# Mutations in a nanobody directed against a SiaC family protein

The target was a SiaC family regulatory phosphoprotein domain-containing protein from Cytophagales.

Target sequence: MNSLYIDKETYTPFIHFNTTNNHFQISGESSSEDSNNFYNPVLTWLDNYLANDRRSIKFDIYISYYNTHSSQVVFQILDKMNSHAMKQHVSVDVNWHVGILDVDMKEDGEDFKEDFTALKFNILETQEA

Starting nanobody, numbered sequentially along the chain: EVQLQASGGGLVQPGGSLRLSCAASGIISGIDLMSWYRQAPGKQREVVATIFSDGSTFYQDSVEGRFTISRDMAKNTVYLQMNSLKPEDTAVYFCNALRVTGSTANYWGQGTQVTVSS

Predicted structure:
Amino acid sequence: MNSLYIDKETYTPFIHFNTTNNHFQISGESSSEDSNNFYNPVLTWLDNYLANDRRSIKFDIYISYYNTHSSQVVFQILDKMNSHAMKQHVSVDVNWHVGILDVDMKEDGEDFKEDFTALKFNILETQEA
Amino acid sequence: EVQLQASGGGLVQPGGSLRLSCAASGIISGIDLMSWYRQAPGKQREVVATIFSDGSTFYQDSVEGRFTISRDMAKNTVYLQMNSLKPEDTAVYFCNALRVTGSTANYWGQGTQVTVSS
Repeated sequence: MNSLYIDKETYTPFIHFNTTNNHFQISGESSSEDSNNFYNPVLTWLDNYLANDRRSIKFDIYISYYNTHSSQVVFQILDKMNSHAMKQHVSVDVNWHVGILDVDMKEDGEDFKEDFTALKFNILETQEA
Repeated sequence: EVQLQASGGGLVQPGGSLRLSCAASGIISGIDLMSWYRQAPGKQREVVATIFSDGSTFYQDSVEGRFTISRDMAKNTVYLQMNSLKPEDTAVYFCNALRVTGSTANYWGQGTQVTVSS
């Protein structure tokens, strides 16, 4: 199955789900009013990939801001990853990268960590650039 | 653009068979996969079977060995042969085509109802 690669645009993040090494990345801002159209192909790709793949995944998330609808999609993505870890008995390492001053995004990361107990969920604080 | 038309649903008894068809029209070059999804009442839509551009296939565990996905390249049509049908297979079935290269595109057909009941 081909890797998923989507360049960053003004209101949508960079996405790279690399099938060669199972390293998945989402980076940037997710604020599009039309986030369903952006994320529906991503969710469809994940449905097919996770159903067929049995290897461990490393997932790096660098979201600087997301609107409510995008946060609901991030929840759906993490739920698919959590179910994959449970069903396939593999490690899914999620790294939630947050700026040290971003209290709201850190709180969201803690909430996701609490919700998705089959993931190895790490909250990684970084110095603001 | 790609338009997908699903057909072949119906009412069938347990243990029966149906064949679903998904006819694709328009430009289908660059499509990476075509899938059948299903959605039972009150449940989320789930992938049932997929055929990839290289001809390889995937099946959900609950249908493996009973369902077969295939394609006819000359007719631009994907089929789902459903054998040994069970009441739990009752759902609306949707076909899907996904392109991930260049601009991503995700195409859905209208659903076709499959009902497995005595």

All structures and mutational effects described here were computed, and none was measured.

## D32L+L98S

In the binder, Asp32 of CDR1 was hydrogen-bonded to target Asn2, while Leu98 of CDR3 lay against target Pro41, Thr44 and Trp45. Per the model, D32L+L98S probably impaired recognition severely, and the starting design remained the incumbent. The mutant could not be placed reliably. It had given up both a polar group and a hydrophobic side chain, and either loss could have been responsible.

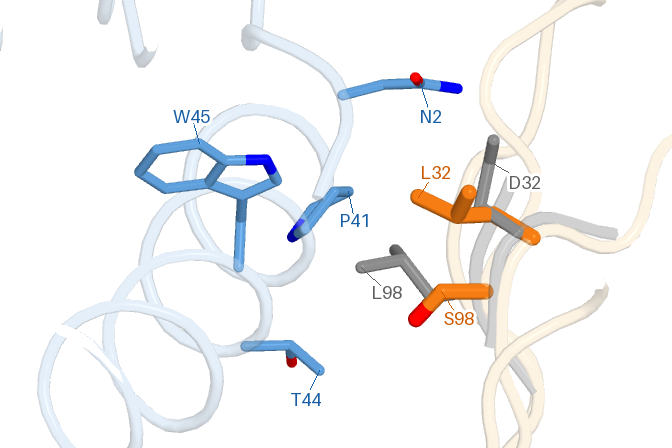
D32L+L98S laid onto the earlier pose near target Asn2, Pro41, Thr44 and Trp45, with old side chains gray, new ones orange and target residues blue. In every panel, a dashed line is a polar contact in that particular model; the text follows the consensus of the predictions, so the two can differ.

## D32R

D32R changed only the binder aspartate that bonded to target Asn2. Placed in the incumbent, it shifted predicted binding very unfavorably and was discarded. No dependable pose emerged. Arginine can form hydrogen bonds, but its length and opposite charge may have been unsuitable here.

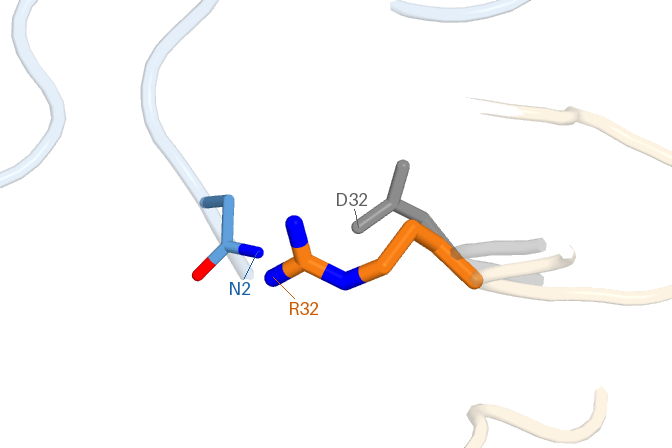
D32R laid onto the earlier pose beside target Asn2.

## N96W

Asn96, in CDR3, only grazed target Thr44. Scored against the incumbent, the N96W mutant was predicted to bind far worse and was dropped. Its position on the target was uncertain, possibly because the site had no room for an indole ring.

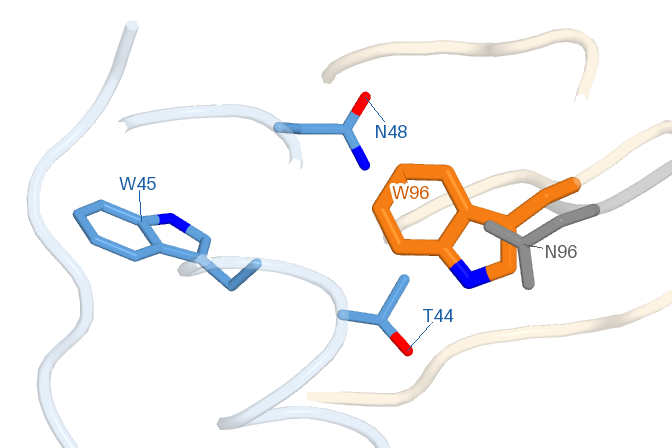
N96W with target Thr44, Trp45 and Asn48.

## T50V

Thr50 of CDR2 formed a hydrogen bond with the helical target residue Asn48. The expected effect of T50V on affinity was strongly detrimental, so threonine stayed. The model found no convincing arrangement for the complex. Because valine has nearly the shape of threonine but lacks its hydroxyl, the lost hydrogen bond was the likeliest cause.

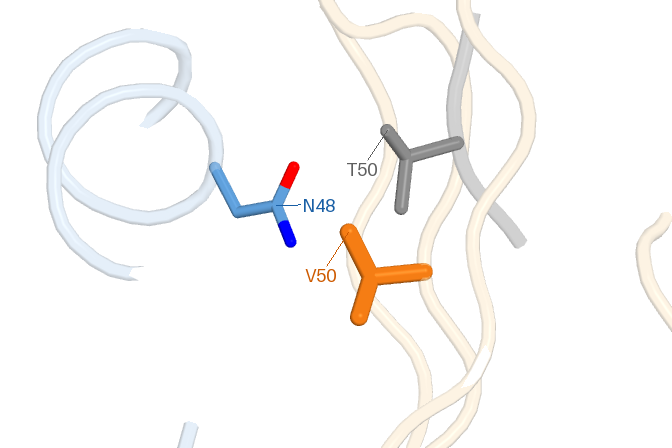
T50V beside target Asn48.

## L33N

Leu33 of CDR1 rested against the same target Asn48. According to the model, L33N probably weakened recognition greatly, and it was not retained. No trustworthy pose was obtained. Although Asn48 is polar, the result suggested that it needed nonpolar cover from this position more than another potential bonding partner.

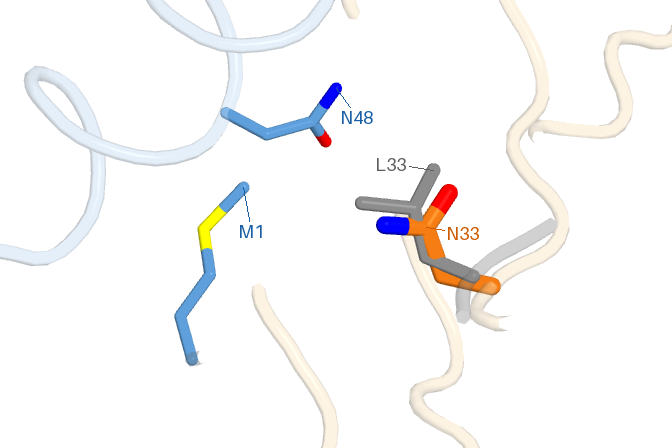
L33N laid onto the earlier pose near target Met1 and Asn48.

## S35G

Ser35, also in CDR1, supplied another hydrogen bond to target Asn48. Introducing S35G into the incumbent moved predicted binding unfavorably, though less drastically than the preceding mutations, and serine was kept. The binding mode was again unresolved. Glycine removes the hydroxyl and loosens the backbone, either of which could have contributed.

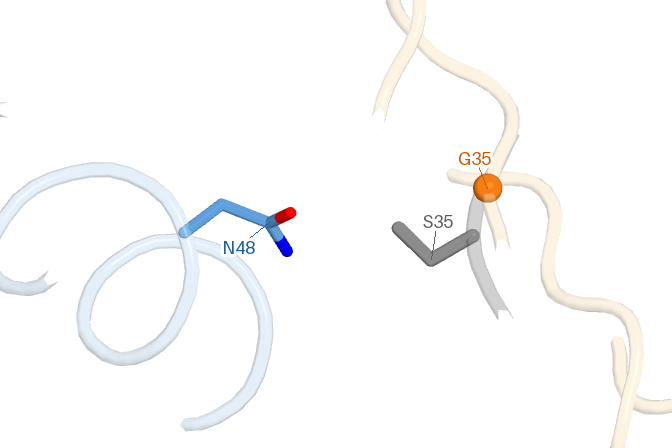
S35G beside target Asn48.

## N106S

Asn106 of CDR3 contacted target Pro41 and Thr44 and was hydrogen-bonded to the latter. The N106S mutant was compared with the incumbent, and its predicted binding was judged far better. It became the new incumbent.

Ser106 preserved the bond to Thr44 while lying against target Asn40 and Pro41. Elsewhere, binder Val100 reached target Asn2, and framework Trp108 came against Thr44 as Leu98 lost that contact. The shorter side chain probably let the binder settle more comfortably on the helix without sacrificing the hydrogen bond.

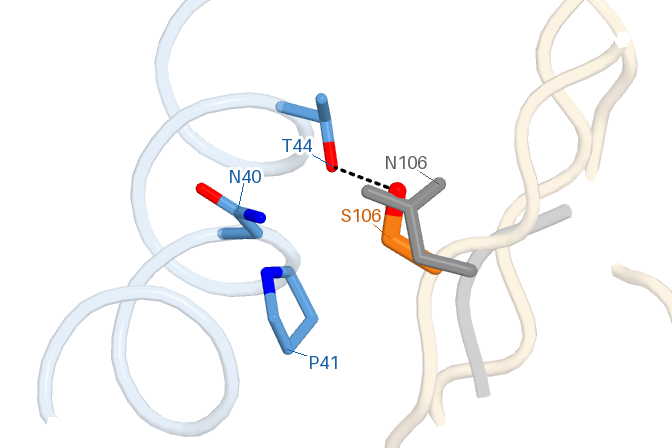
N106S with target Asn40, Pro41 and Thr44.

## F58I

Phe58 of CDR2 covered target Ala51 and Asn52. The modelled effect of F58I on affinity was beneficial, and the mutation joined N106S in the incumbent. Ile58 touched only Asn52, so added contact did not explain the gain. A smaller aliphatic group may simply have fitted this part of the helix better than a ring.

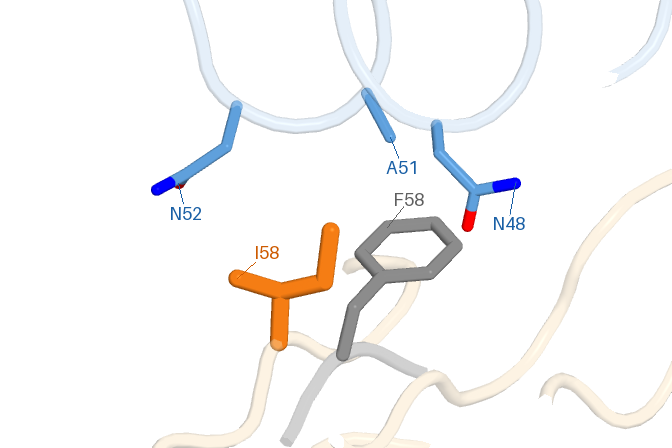
F58I with target Asn48, Ala51 and Asn52.

## N96L+V100I

Both mutations lay in CDR3, where Asn96 skimmed target Thr44 and Val100 contacted target Leu4 and Trp45. Per the model, N96L+V100I probably left recognition about the same, and the incumbent stood.

Leu96 made fuller contact with Thr44, and Ile100 added target Met1 to its neighbors. Binder Thr101 gained a hydrogen bond to target Asn2, but Ser106 lost its bond to Thr44. These gains and losses may have cancelled. At least in this pairing, position 96 accommodated leucine, whereas the bulkier tryptophan had fared badly.

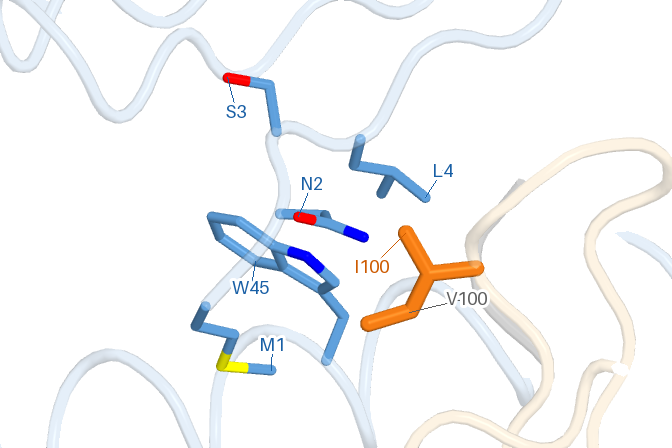
V100I with target Met1, Asn2, Ser3, Leu4 and Trp45.

## A105P+S106T

In CDR3, Ala105 made marginal contact with target Pro41, and Ser106 lay against Asn40 and Pro41 while bonding to Thr44. Placed in the incumbent, A105P+S106T shifted predicted binding sharply for the worse and was set aside. The mutant had no well-defined pose. Proline could have distorted the loop, or the extra methyl of threonine could have crowded the helix, and this mutant did not distinguish between them.

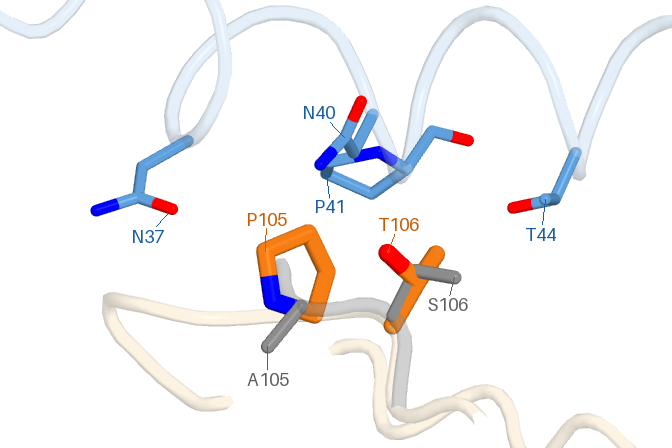
A105P+S106T laid onto the earlier pose near target Asn37, Asn40, Pro41 and Thr44.

## A105I

A105I altered only the binder alanine at the margin of target Pro41. When the mutant was scored against the incumbent, its computed binding was far worse, and alanine was retained.

Ile105 still only brushed Pro41, while binder Asp32 picked up a hydrogen bond to target Asn2 and binder Thr104 reached target Leu4. These contacts did not account for the decline. A larger, branched side chain may have strained the loop instead.

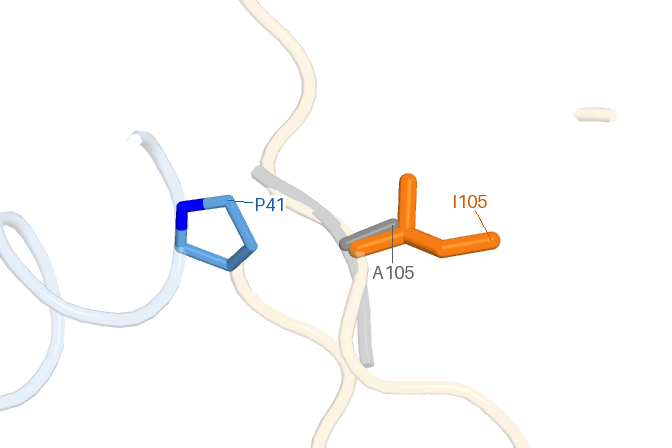
A105I beside target Pro41.

## V100N+T104V

Within CDR3, Val100 lay against target Leu4 and Trp45, and Thr104 against target Ile6 and Pro41. The predicted effect of V100N+T104V on affinity was beneficial, and both mutations entered the incumbent.

Asn100 exchanged the nonpolar contacts for a hydrogen bond to the backbone of target Ser3. Val104 kept Ile6 and Pro41 and extended to Leu4. The pair plausibly matched an amide to exposed backbone and a hydrocarbon to a hydrophobic patch, although neither mutation could be credited separately.

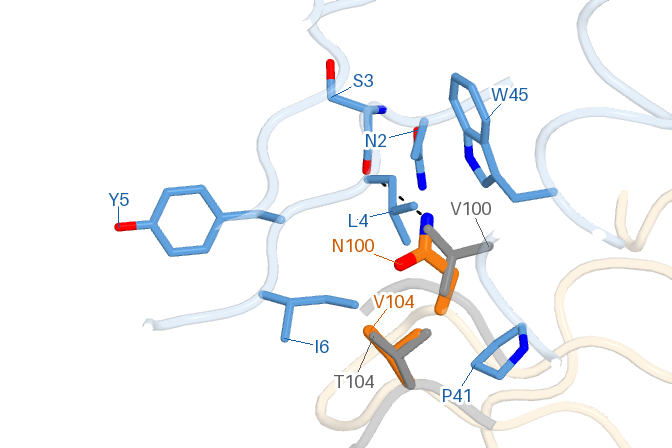
V100N+T104V with target Asn2, Ser3, Leu4, Tyr5, Ile6, Pro41 and Trp45.

## L98F+V104L

Binder Leu98 now contacted target Pro41 and Trp45, and binder Val104 sat on Leu4, Ile6 and Pro41. The model indicated that L98F+V104L probably impaired recognition, so the incumbent was unchanged.

Phe98 additionally reached target Thr44, as did the body of binder Ser106, while Leu104 kept the same partners as valine. However, binder Thr50 no longer rested against target Asn48, and Trp108 left Thr44. The combined bulk may have displaced the neighboring parts of the binder.

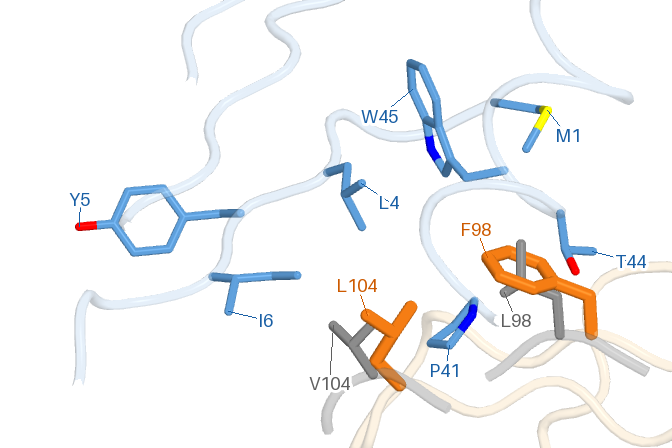
L98F+V104L with target Met1, Leu4, Tyr5, Ile6, Pro41, Thr44 and Trp45.

## I58L

Ile58 of CDR2 lay against target Asn52. Placed in the incumbent, I58L left predicted binding roughly where it was, and isoleucine was kept. Leu58 made the same contact, suggesting that this position suited a medium-sized aliphatic residue regardless of its branching.

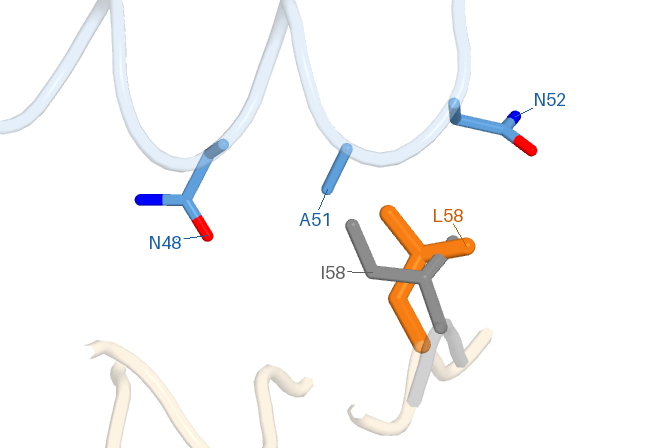
I58L with target Asn48, Ala51 and Asn52.

## L98I

L98I replaced the CDR3 leucine that contacted target Pro41 and Trp45. Against the incumbent, the mutant's modelled binding was judged far worse, and it was not adopted. It could not be positioned with any certainty. Isoleucine matches leucine in size and closely in hydrophobicity, so shape probably mattered here. That reading was consistent with the poorer paired mutants containing serine or phenylalanine at this position.

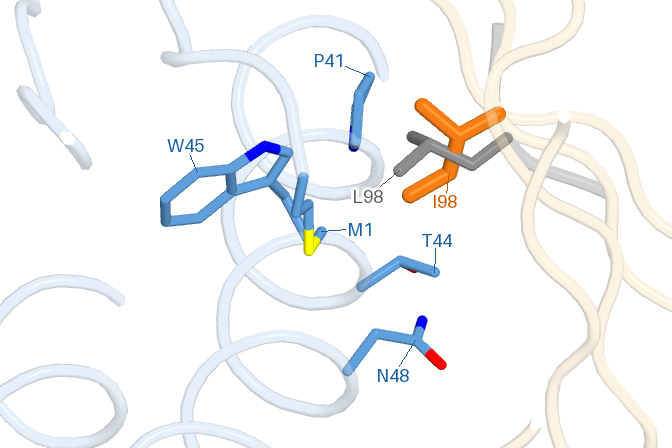
L98I with target Met1, Pro41, Thr44, Trp45 and Asn48.

## The final design and the preferences of the target

The best design carried F58I+V100N+T104V+N106S. It had a confidently modelled interface and was predicted to bind far better than the starting nanobody.

Final sequence: EVQLQASGGGLVQPGGSLRLSCAASGIISGIDLMSWYRQAPGKQREVVATIFSDGSTIYQDSVEGRFTISRDMAKNTVYLQMNSLKPEDTAVYFCNALRNTGSVASYWGQGTQVTVSS

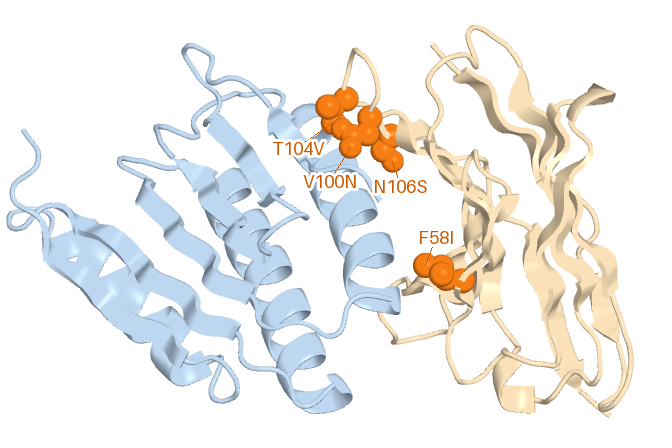
The final complex, with the target pale blue, the binder pale orange and side chains differing from the start shown as orange spheres.

The predictions favored a binder that engaged both the target's helical surface from Asn40 to Asn52 and its N-terminal segment. Target Asn48 was best served by hydroxyls at binder positions 35 and 50, with nonpolar cover from Leu33. Target Pro41 and Trp45 called for leucine at 98. A small hydroxyl-bearing residue at 106 suited Thr44, and isoleucine or leucine at 58 suited Asn52. Toward the N terminus, the preferred pairing was asparagine at 100, bonded to the Ser3 backbone, with valine at 104 on Leu4, Ile6 and Pro41.

Other modelled contacts were never tested by mutation. Binder Tyr37 and Val47 met target Asp47, Phe52 lay against Met1, and Trp108 rested on Thr44.

The predictions argued against removing the hydroxyls around target Asn48, putting asparagine at binder position 33 or arginine at 32, and changing the shape of Leu98. They also disfavored tryptophan at 96, enlargement of Ala105, and enlargement of positions 98 and 104 together. Overall, they favored compact, well-matched side chains over larger ones that merely added contact.